# Designing a minibinder against bacterial phosphinothricin acetyltransferase

Target, phosphinothricin acetyltransferase: MHIRPVHISDAQAICDIYNHYVINTAISFEQHPVTAEDMARRITEISSQYPWLVAETDTGVVGYAYATGWRGRPAYRHTVESTIYLRADTLRGGIGKPLYTALLDELRARQFHAVVGCIALPNPASVAFHERCGFRKVAHFSEVGRKFEQWLDAGFWEVRL

Starting minibinder: GVEGLTKEQRKEFLIAAYRRLYAFMKTPEAQKAKKALGLNFNELRALFMKTTMEQLANGEIKP

This is the structural model for those sequences.
Amino acid sequence: MHIRPVHISDAQAICDIYNHYVINTAISFEQHPVTAEDMARRITEISSQYPWLVAETDTGVVGYAYATGWRGRPAYRHTVESTIYLRADTLRGGIGKPLYTALLDELRARQFHAVVGCIALPNPASVAFHERCGFRKVAHFSEVGRKFEQWLDAGFWEVRL
Amino acid sequence: GVEGLTKEQRKEFLIAAYRRLYAFMKTPEAQKAKKALGLNFNELRALFMKTTMEQLANGEIKP
């Protein structure tokens, strides 16, 4: 496994990973799959300001993780929101913690102060994973999302760098 | 063609195409196709998506 910065040529592979979750799960906020062109624009815009990493094996890109700004006002500039997705067939392959740790290390090197992850609930696997990576639960909002005709909770997990 | 699709058609066809992609990538035929075409897996996925979207748009297959 090799962890590296994203290249624009990764857009299709990242899109394939993300759209599995968009189509088949409630853990993404997206209701409709994104095109590879849309993903390429997101990669370009986000990676210009924040780290975006991929994990790669002989089967291609198997996961990605990136950060974005937490909130728009300047007082929030030291806090980012983190995102991580793994290719569904690799969820038990030990890829997540090294990838997320690499993102956190890069954010620390760039002198960010705090990282916030948003988890659609229930999701015991994602909760346990974030907590193994050092995040702690800081908020729980009931029935703030809607997908598949179901009301969904959102929780927030935080780690200090 | 794909450029003639409405936003709603494009969304419907993307769902159908990705479901077919995910099913295809689990089969031994994906590895055979990769080798026969001289592609890496990312290129194979991209080719599959492009081809499938074109077939959906021109009516050769149904969503």

All structures here were predicted, and every binding outcome was computed from their interfaces rather than measured.

## 1. F41R

The F41R mutant was disfavored by the calculation, and the starting design remained the running best. Phe41, in the binder's third helix, had packed against Thr59 in a target loop. With arginine there, no reliable binding mode emerged, possibly because the new positive charge was repelled by the target's nearby Arg87.

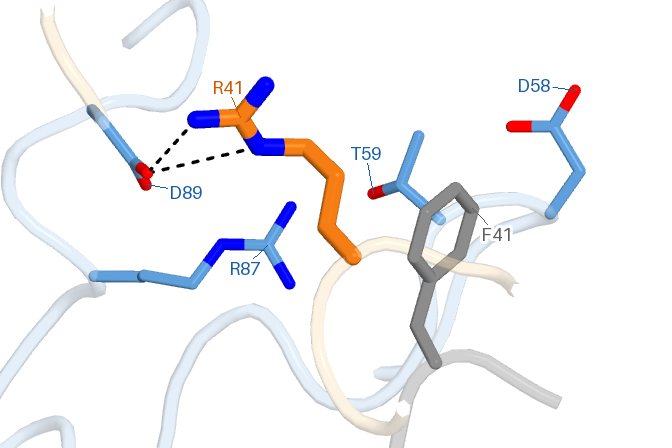
F41R near target Asp58, Thr59, Arg87 and Asp89, with the old side chain gray, the new one orange and target residues blue. Dashes in these pictures mark polar contacts in a single prediction; a bond that most other predictions lack is treated as absent in the text.

## 2. L14I

L14I gave a predicted loss and was discarded. Leu14, in the binder's first helix, had rested against target Pro33, whereas the mutant could not be placed with confidence. Isoleucine is just as hydrophobic but branches closer to the backbone, suggesting that shape mattered at this contact.

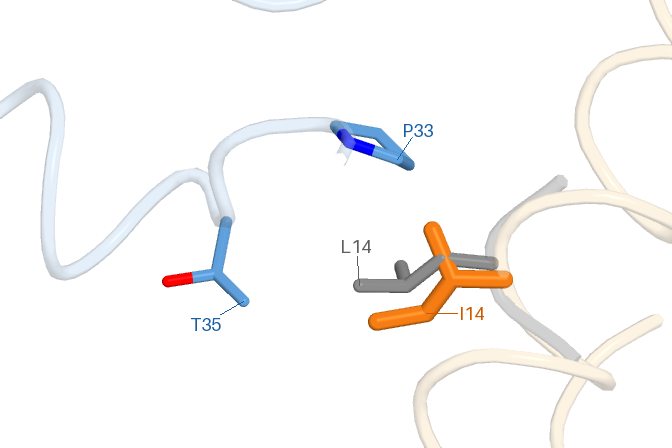
L14I beside target Pro33 and Thr35.

## 3. L14F and A46V

Together, L14F and A46V were predicted to be deleterious, and neither was kept. Both enlarged a binder side chain: Leu14 had lain against target Pro33, and Ala46, in the third helix, had grazed target Gln12. The mutant's placement was uncertain, and this pairing could not show which mutation was responsible.

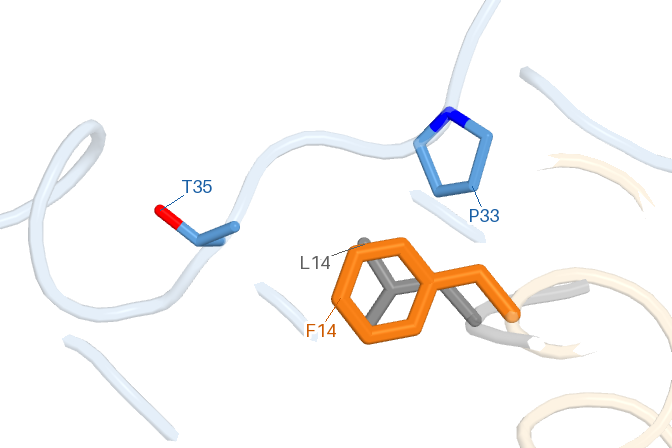
L14F with target Pro33 and Thr35.

## 4. F41D

F41D produced a predicted gain and became the running best. Phenylalanine had simply packed against target Thr59. Aspartate kept that contact, added a backbone-to-backbone hydrogen bond with it, and formed a salt bridge with target Arg87. This charge pairing apparently outweighed the proximity of the target's negative Asp89. Elsewhere, binder Leu14 gained contact with target Thr35, and binder Asn42 with target Ala13 and Gly60.

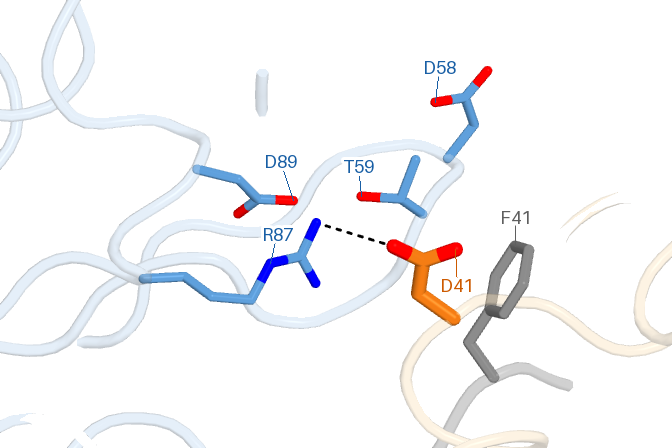
F41D among target Asp58, Thr59, Arg87 and Asp89.

## 5. L14F

On its own, L14F was strongly disfavored by the calculation and was rejected. Leucine had fitted against target Pro33 and Thr35, but phenylalanine left no dependable model of the complex. The larger, rigid ring probably matched this loop less well.

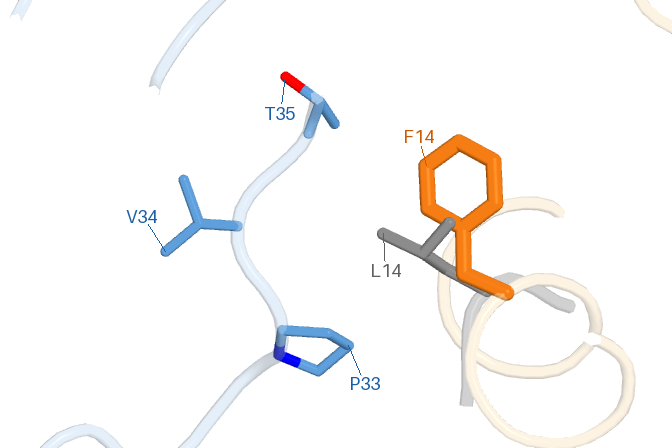
L14F next to target Pro33, Val34 and Thr35.

## 6. Y18R

Y18R caused a large predicted loss, leaving the running best unchanged. Tyr18, in the binder's first helix, had hydrogen-bonded to Gln12, Asp16 and Asn19 of a target helix while packing against Asp16, Asn19 and Ile23. The mutant had no trustworthy placement. Arginine can donate hydrogen bonds, but presumably could not replace the combination of flat ring and hydroxyl.

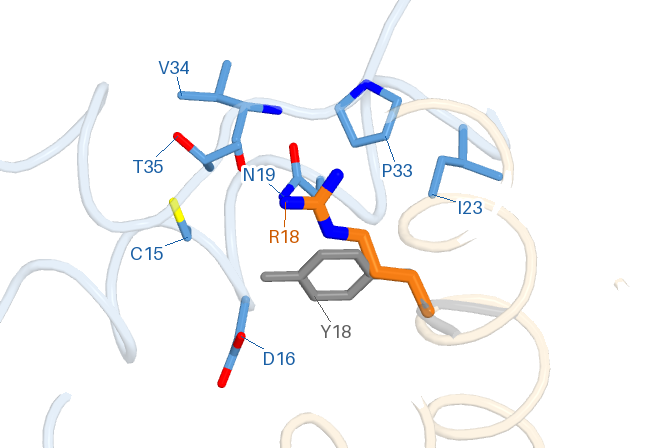
The Y18R mutant laid onto the earlier design's pose, with target residues including Asp16, Asn19 and Ile23.

## 7. K11R

K11R was predicted to be beneficial and was carried forward. In the running best, Lys11 of the binder's first helix had only brushed target His32, whereas arginine packed against it. The charge was unchanged, so the broad, flat guanidinium group may have offered a better surface for the histidine ring.

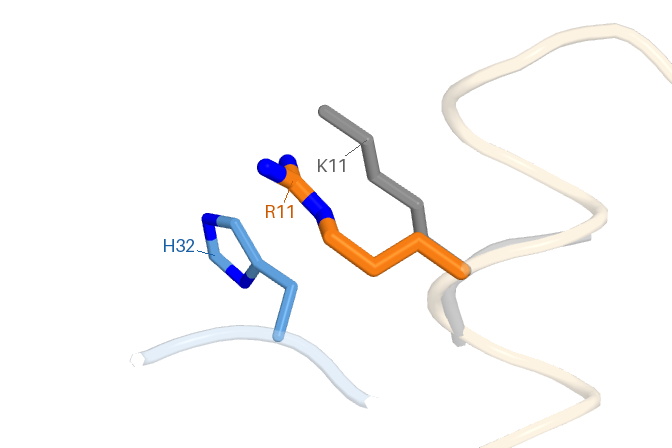
K11R beside target His32.

## 8. Y18V

The Y18V mutant was predicted to be strongly deleterious and was dropped. Valine had no hydroxyl for the bonds to target Gln12, Asp16 and Asn19, and much less surface for packing. No convincing complex was obtained. As with arginine, the likely cause was the loss of tyrosine's combined polar and packing roles.

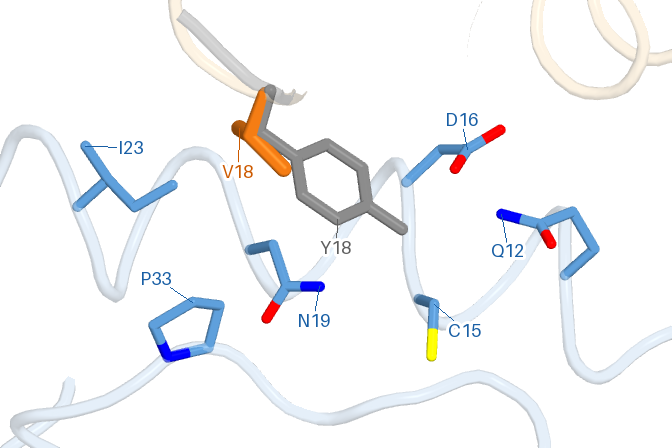
The Y18V mutant laid onto the earlier design's pose, with target residues including Gln12, Asp16, Asn19 and Ile23.

## 9. I15T and N42S

The combination of I15T and N42S was favored by the calculation and became the running best. In the binder's first helix, Ile15 had packed against target Pro33, while threonine only skimmed Pro33 and Ile23. In the third helix, Ser42 retained asparagine's hydrogen bonds to the backbone of target Thr59 and Val61 but gave up packing against Ala13 and Gly60. Binder Arg45 also came to rest against target Arg87. These contacts did not clearly explain the gain, and neither mutation could be credited alone.

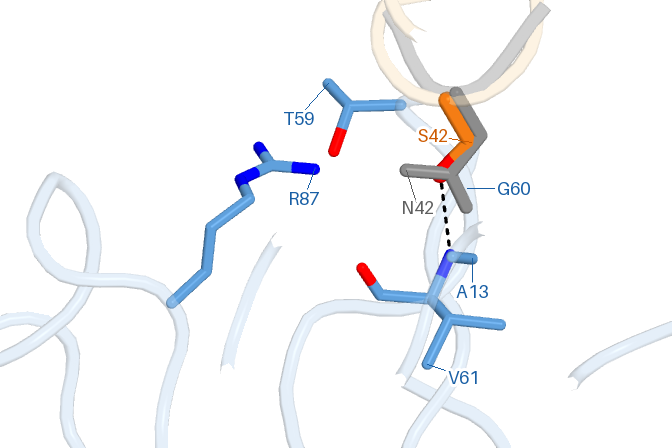
N42S among target Ala13, Thr59, Gly60, Val61 and Arg87.

## 10. Y22I and S42T

A large predicted loss followed Y22I with S42T, and both were discarded. Tyr22, in the binder's first helix, had hydrogen-bonded to the backbone of target Asp16 and His20 and packed against Asn19 and His20. Isoleucine made only glancing contact with His20 and Asn24.

Thr42 kept serine's bonds, added others to target Thr59 and Arg87, and packed against Ala13 and Gly60, while binder Arg45 lost contact with target Asp16. Removing the tyrosine was the more plausible cause of the loss, although neither mutation was tested separately.

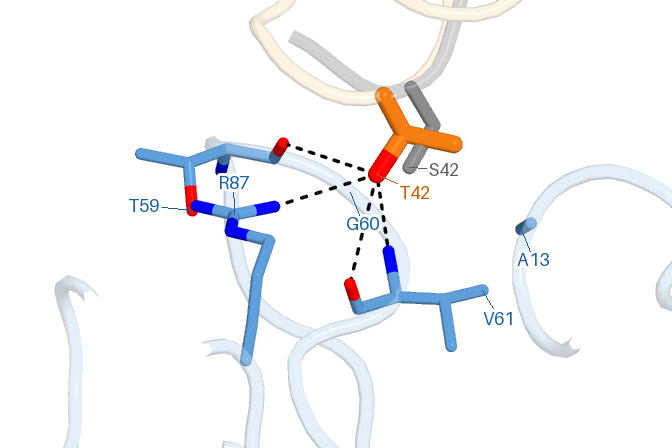
S42T among target Ala13, Thr59, Gly60, Val61 and Arg87.

## 11. R11A and L14E

R11A with L14E was heavily disfavored by the calculation, so the running best stood. Alanine removed the side chain that had lain against target His32, and glutamate put a charge where leucine had met Pro33 and Thr35. Either change might account for the lack of a well-defined complex.

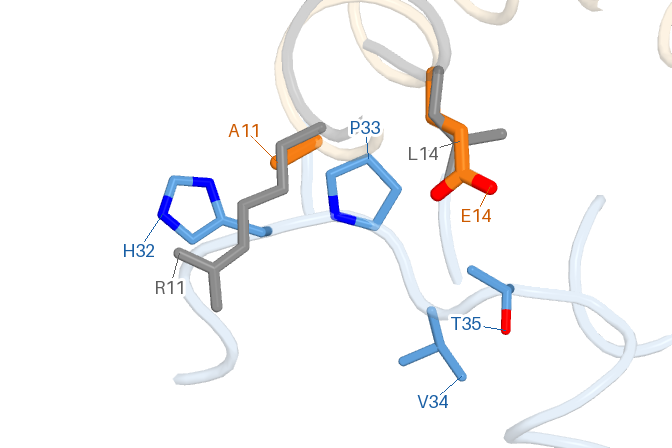
R11A and L14E along target His32, Pro33, Val34 and Thr35.

## 12. D41N

D41N was predicted to be highly deleterious and was not retained. Asparagine is nearly the size of aspartate but lacks the charge needed for the salt bridge to target Arg87, and the mutant could not be positioned reliably. Alongside the phenylalanine and arginine results, this pointed to negative charge as the useful property at binder position 41.

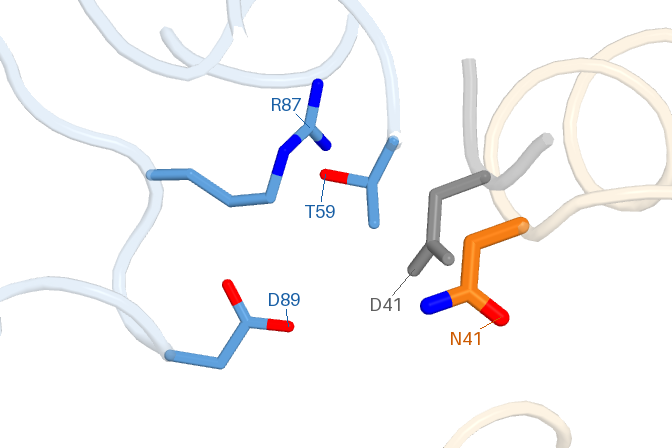
D41N near target Thr59, Arg87 and Asp89.

## 13. L21M and Q31E

L21M and Q31E together yielded a predicted gain, and both entered the running best. Leu21, in the binder's first helix, had scarcely reached target Asp16, whereas the longer, flexible methionine packed against it. Position 31, in the second helix, made no consistent target contact as either residue. The new packing offered a possible explanation, but an indirect contribution from Glu31 could not be excluded.

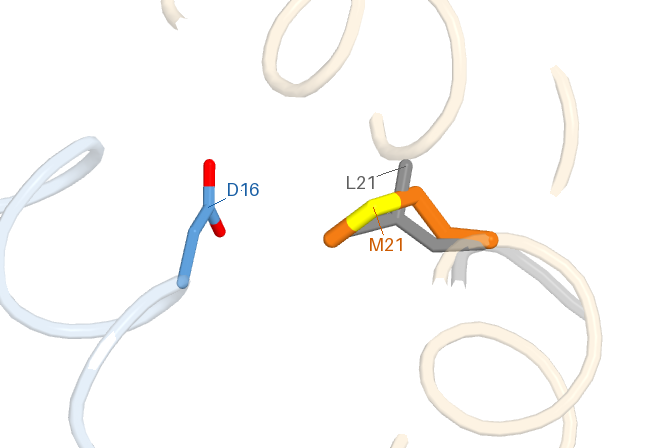
L21M beside target Asp16.

## 14. R45M

The calculation favored R45M, which became the running best. Arg45, in the binder's third helix, had packed against target Asp16 and Arg87, placing two positive charges close together. Methionine preserved both contacts without the charge, probably relieving repulsion. Binder Ser42 also gained a hydrogen bond to target Arg87, although binder Tyr18 lost its bond to target Gln12.

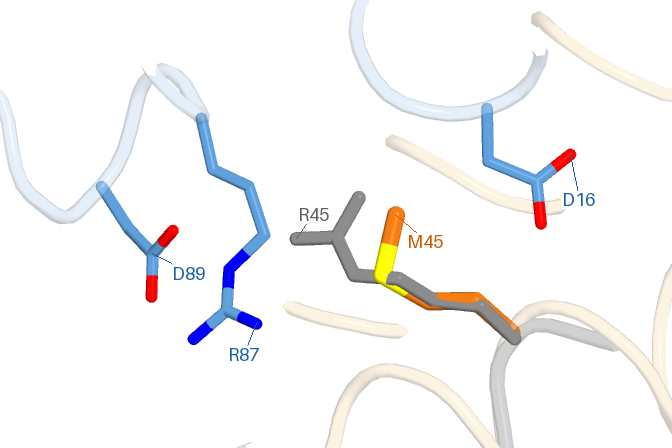
R45M with target Asp16, Arg87 and Asp89.

## 15. L14R and A46P

Combining L14R with A46P brought a large predicted loss, and neither was adopted. Arg14 kept leucine's contact with target Pro33 but not with Thr35. Pro46 packed against target Gln12, which alanine had only grazed, but proline may also have distorted the third helix. Binder Tyr18 gained contact with target Pro33, while binder Met21 and Met45 both lost target Asp16, and binder Ser42 lost its bond to target Arg87. The disturbance was widespread and could not be assigned to one mutation.

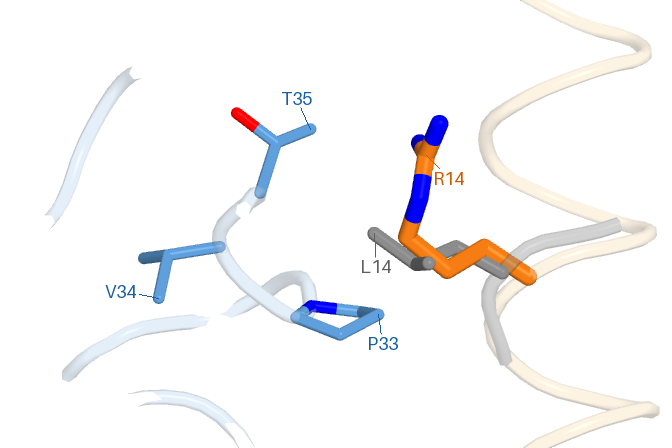
L14R next to target Pro33, Val34 and Thr35.

## 16. R10H

R10H was predicted to be neutral, and the running best kept Arg10. At this position in the binder's first helix, both arginine and histidine made only marginal contact with target Thr35, consistent with a site at the rim of the interface.

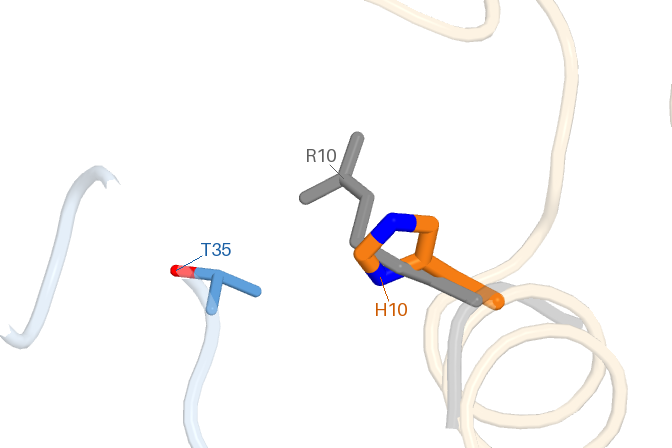
R10H near target Thr35.

## 17. R11Y

R11Y resulted in a large predicted loss and was rejected. Arginine had packed against target His32, but the mutant bound in a different modelled pose, with tyrosine against target Pro122. An aromatic ring apparently did not support the original arrangement as arginine had.

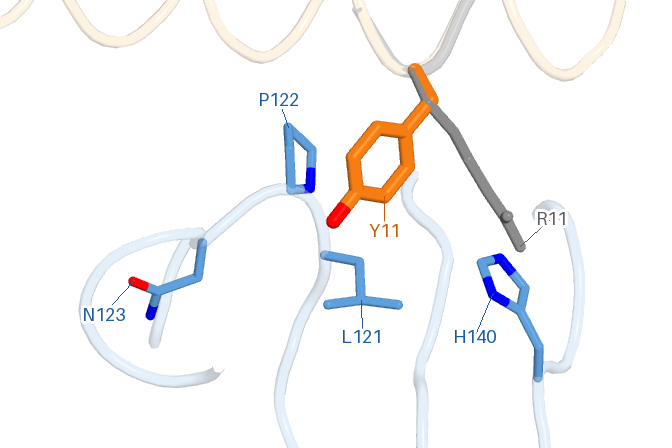
R11Y with the old binder laid onto the new pose, near target Leu121, Pro122, Asn123 and His140.

## The resulting design

The best design overall was mutant 14, carrying K11R, I15T, L21M, Q31E, F41D, N42S and R45M. Its interface was modelled with confidence, and its predicted binding was far better than that of the starting design.

Final sequence: GVEGLTKEQRREFLTAAYRRMYAFMKTPEAEKAKKALGLNDSELMALFMKTTMEQLANGEIKP

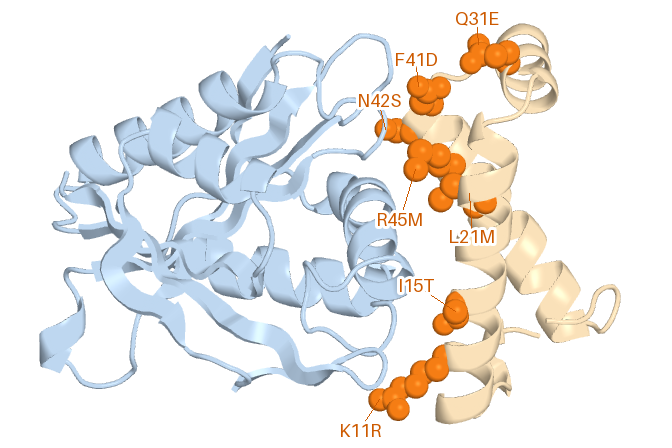
The whole final complex, with the target pale blue, the binder pale orange and side chains differing from the start as orange spheres.

## What this target wants from a binder

Against the target helix bearing Asp16, Asn19, His20 and Ile23, the predictions favored tyrosines that both packed and hydrogen-bonded: binder Tyr18 and, on less direct evidence, Tyr22. Binder Thr15 and Met21 added packing against target Ile23 and Asp16, respectively, though each was introduced as part of a pair.

Along the target loop from His32 to Thr35, the predictions favored arginine at binder position 11 and leucine at 14. Every mutant that replaced Leu14 fared worse, even the one with isoleucine.

Around target Thr59 and Arg87, they favored a negative aspartate at binder position 41 and an uncharged methionine at 45, with Ser42 hydrogen-bonding to Arg87 and the backbone of Thr59 and Val61.

The changes to avoid, by these predictions, were a positive charge near target Arg87, neutralizing binder Asp41, removing the two interface tyrosines, reshaping Leu14 and placing tyrosine at position 11.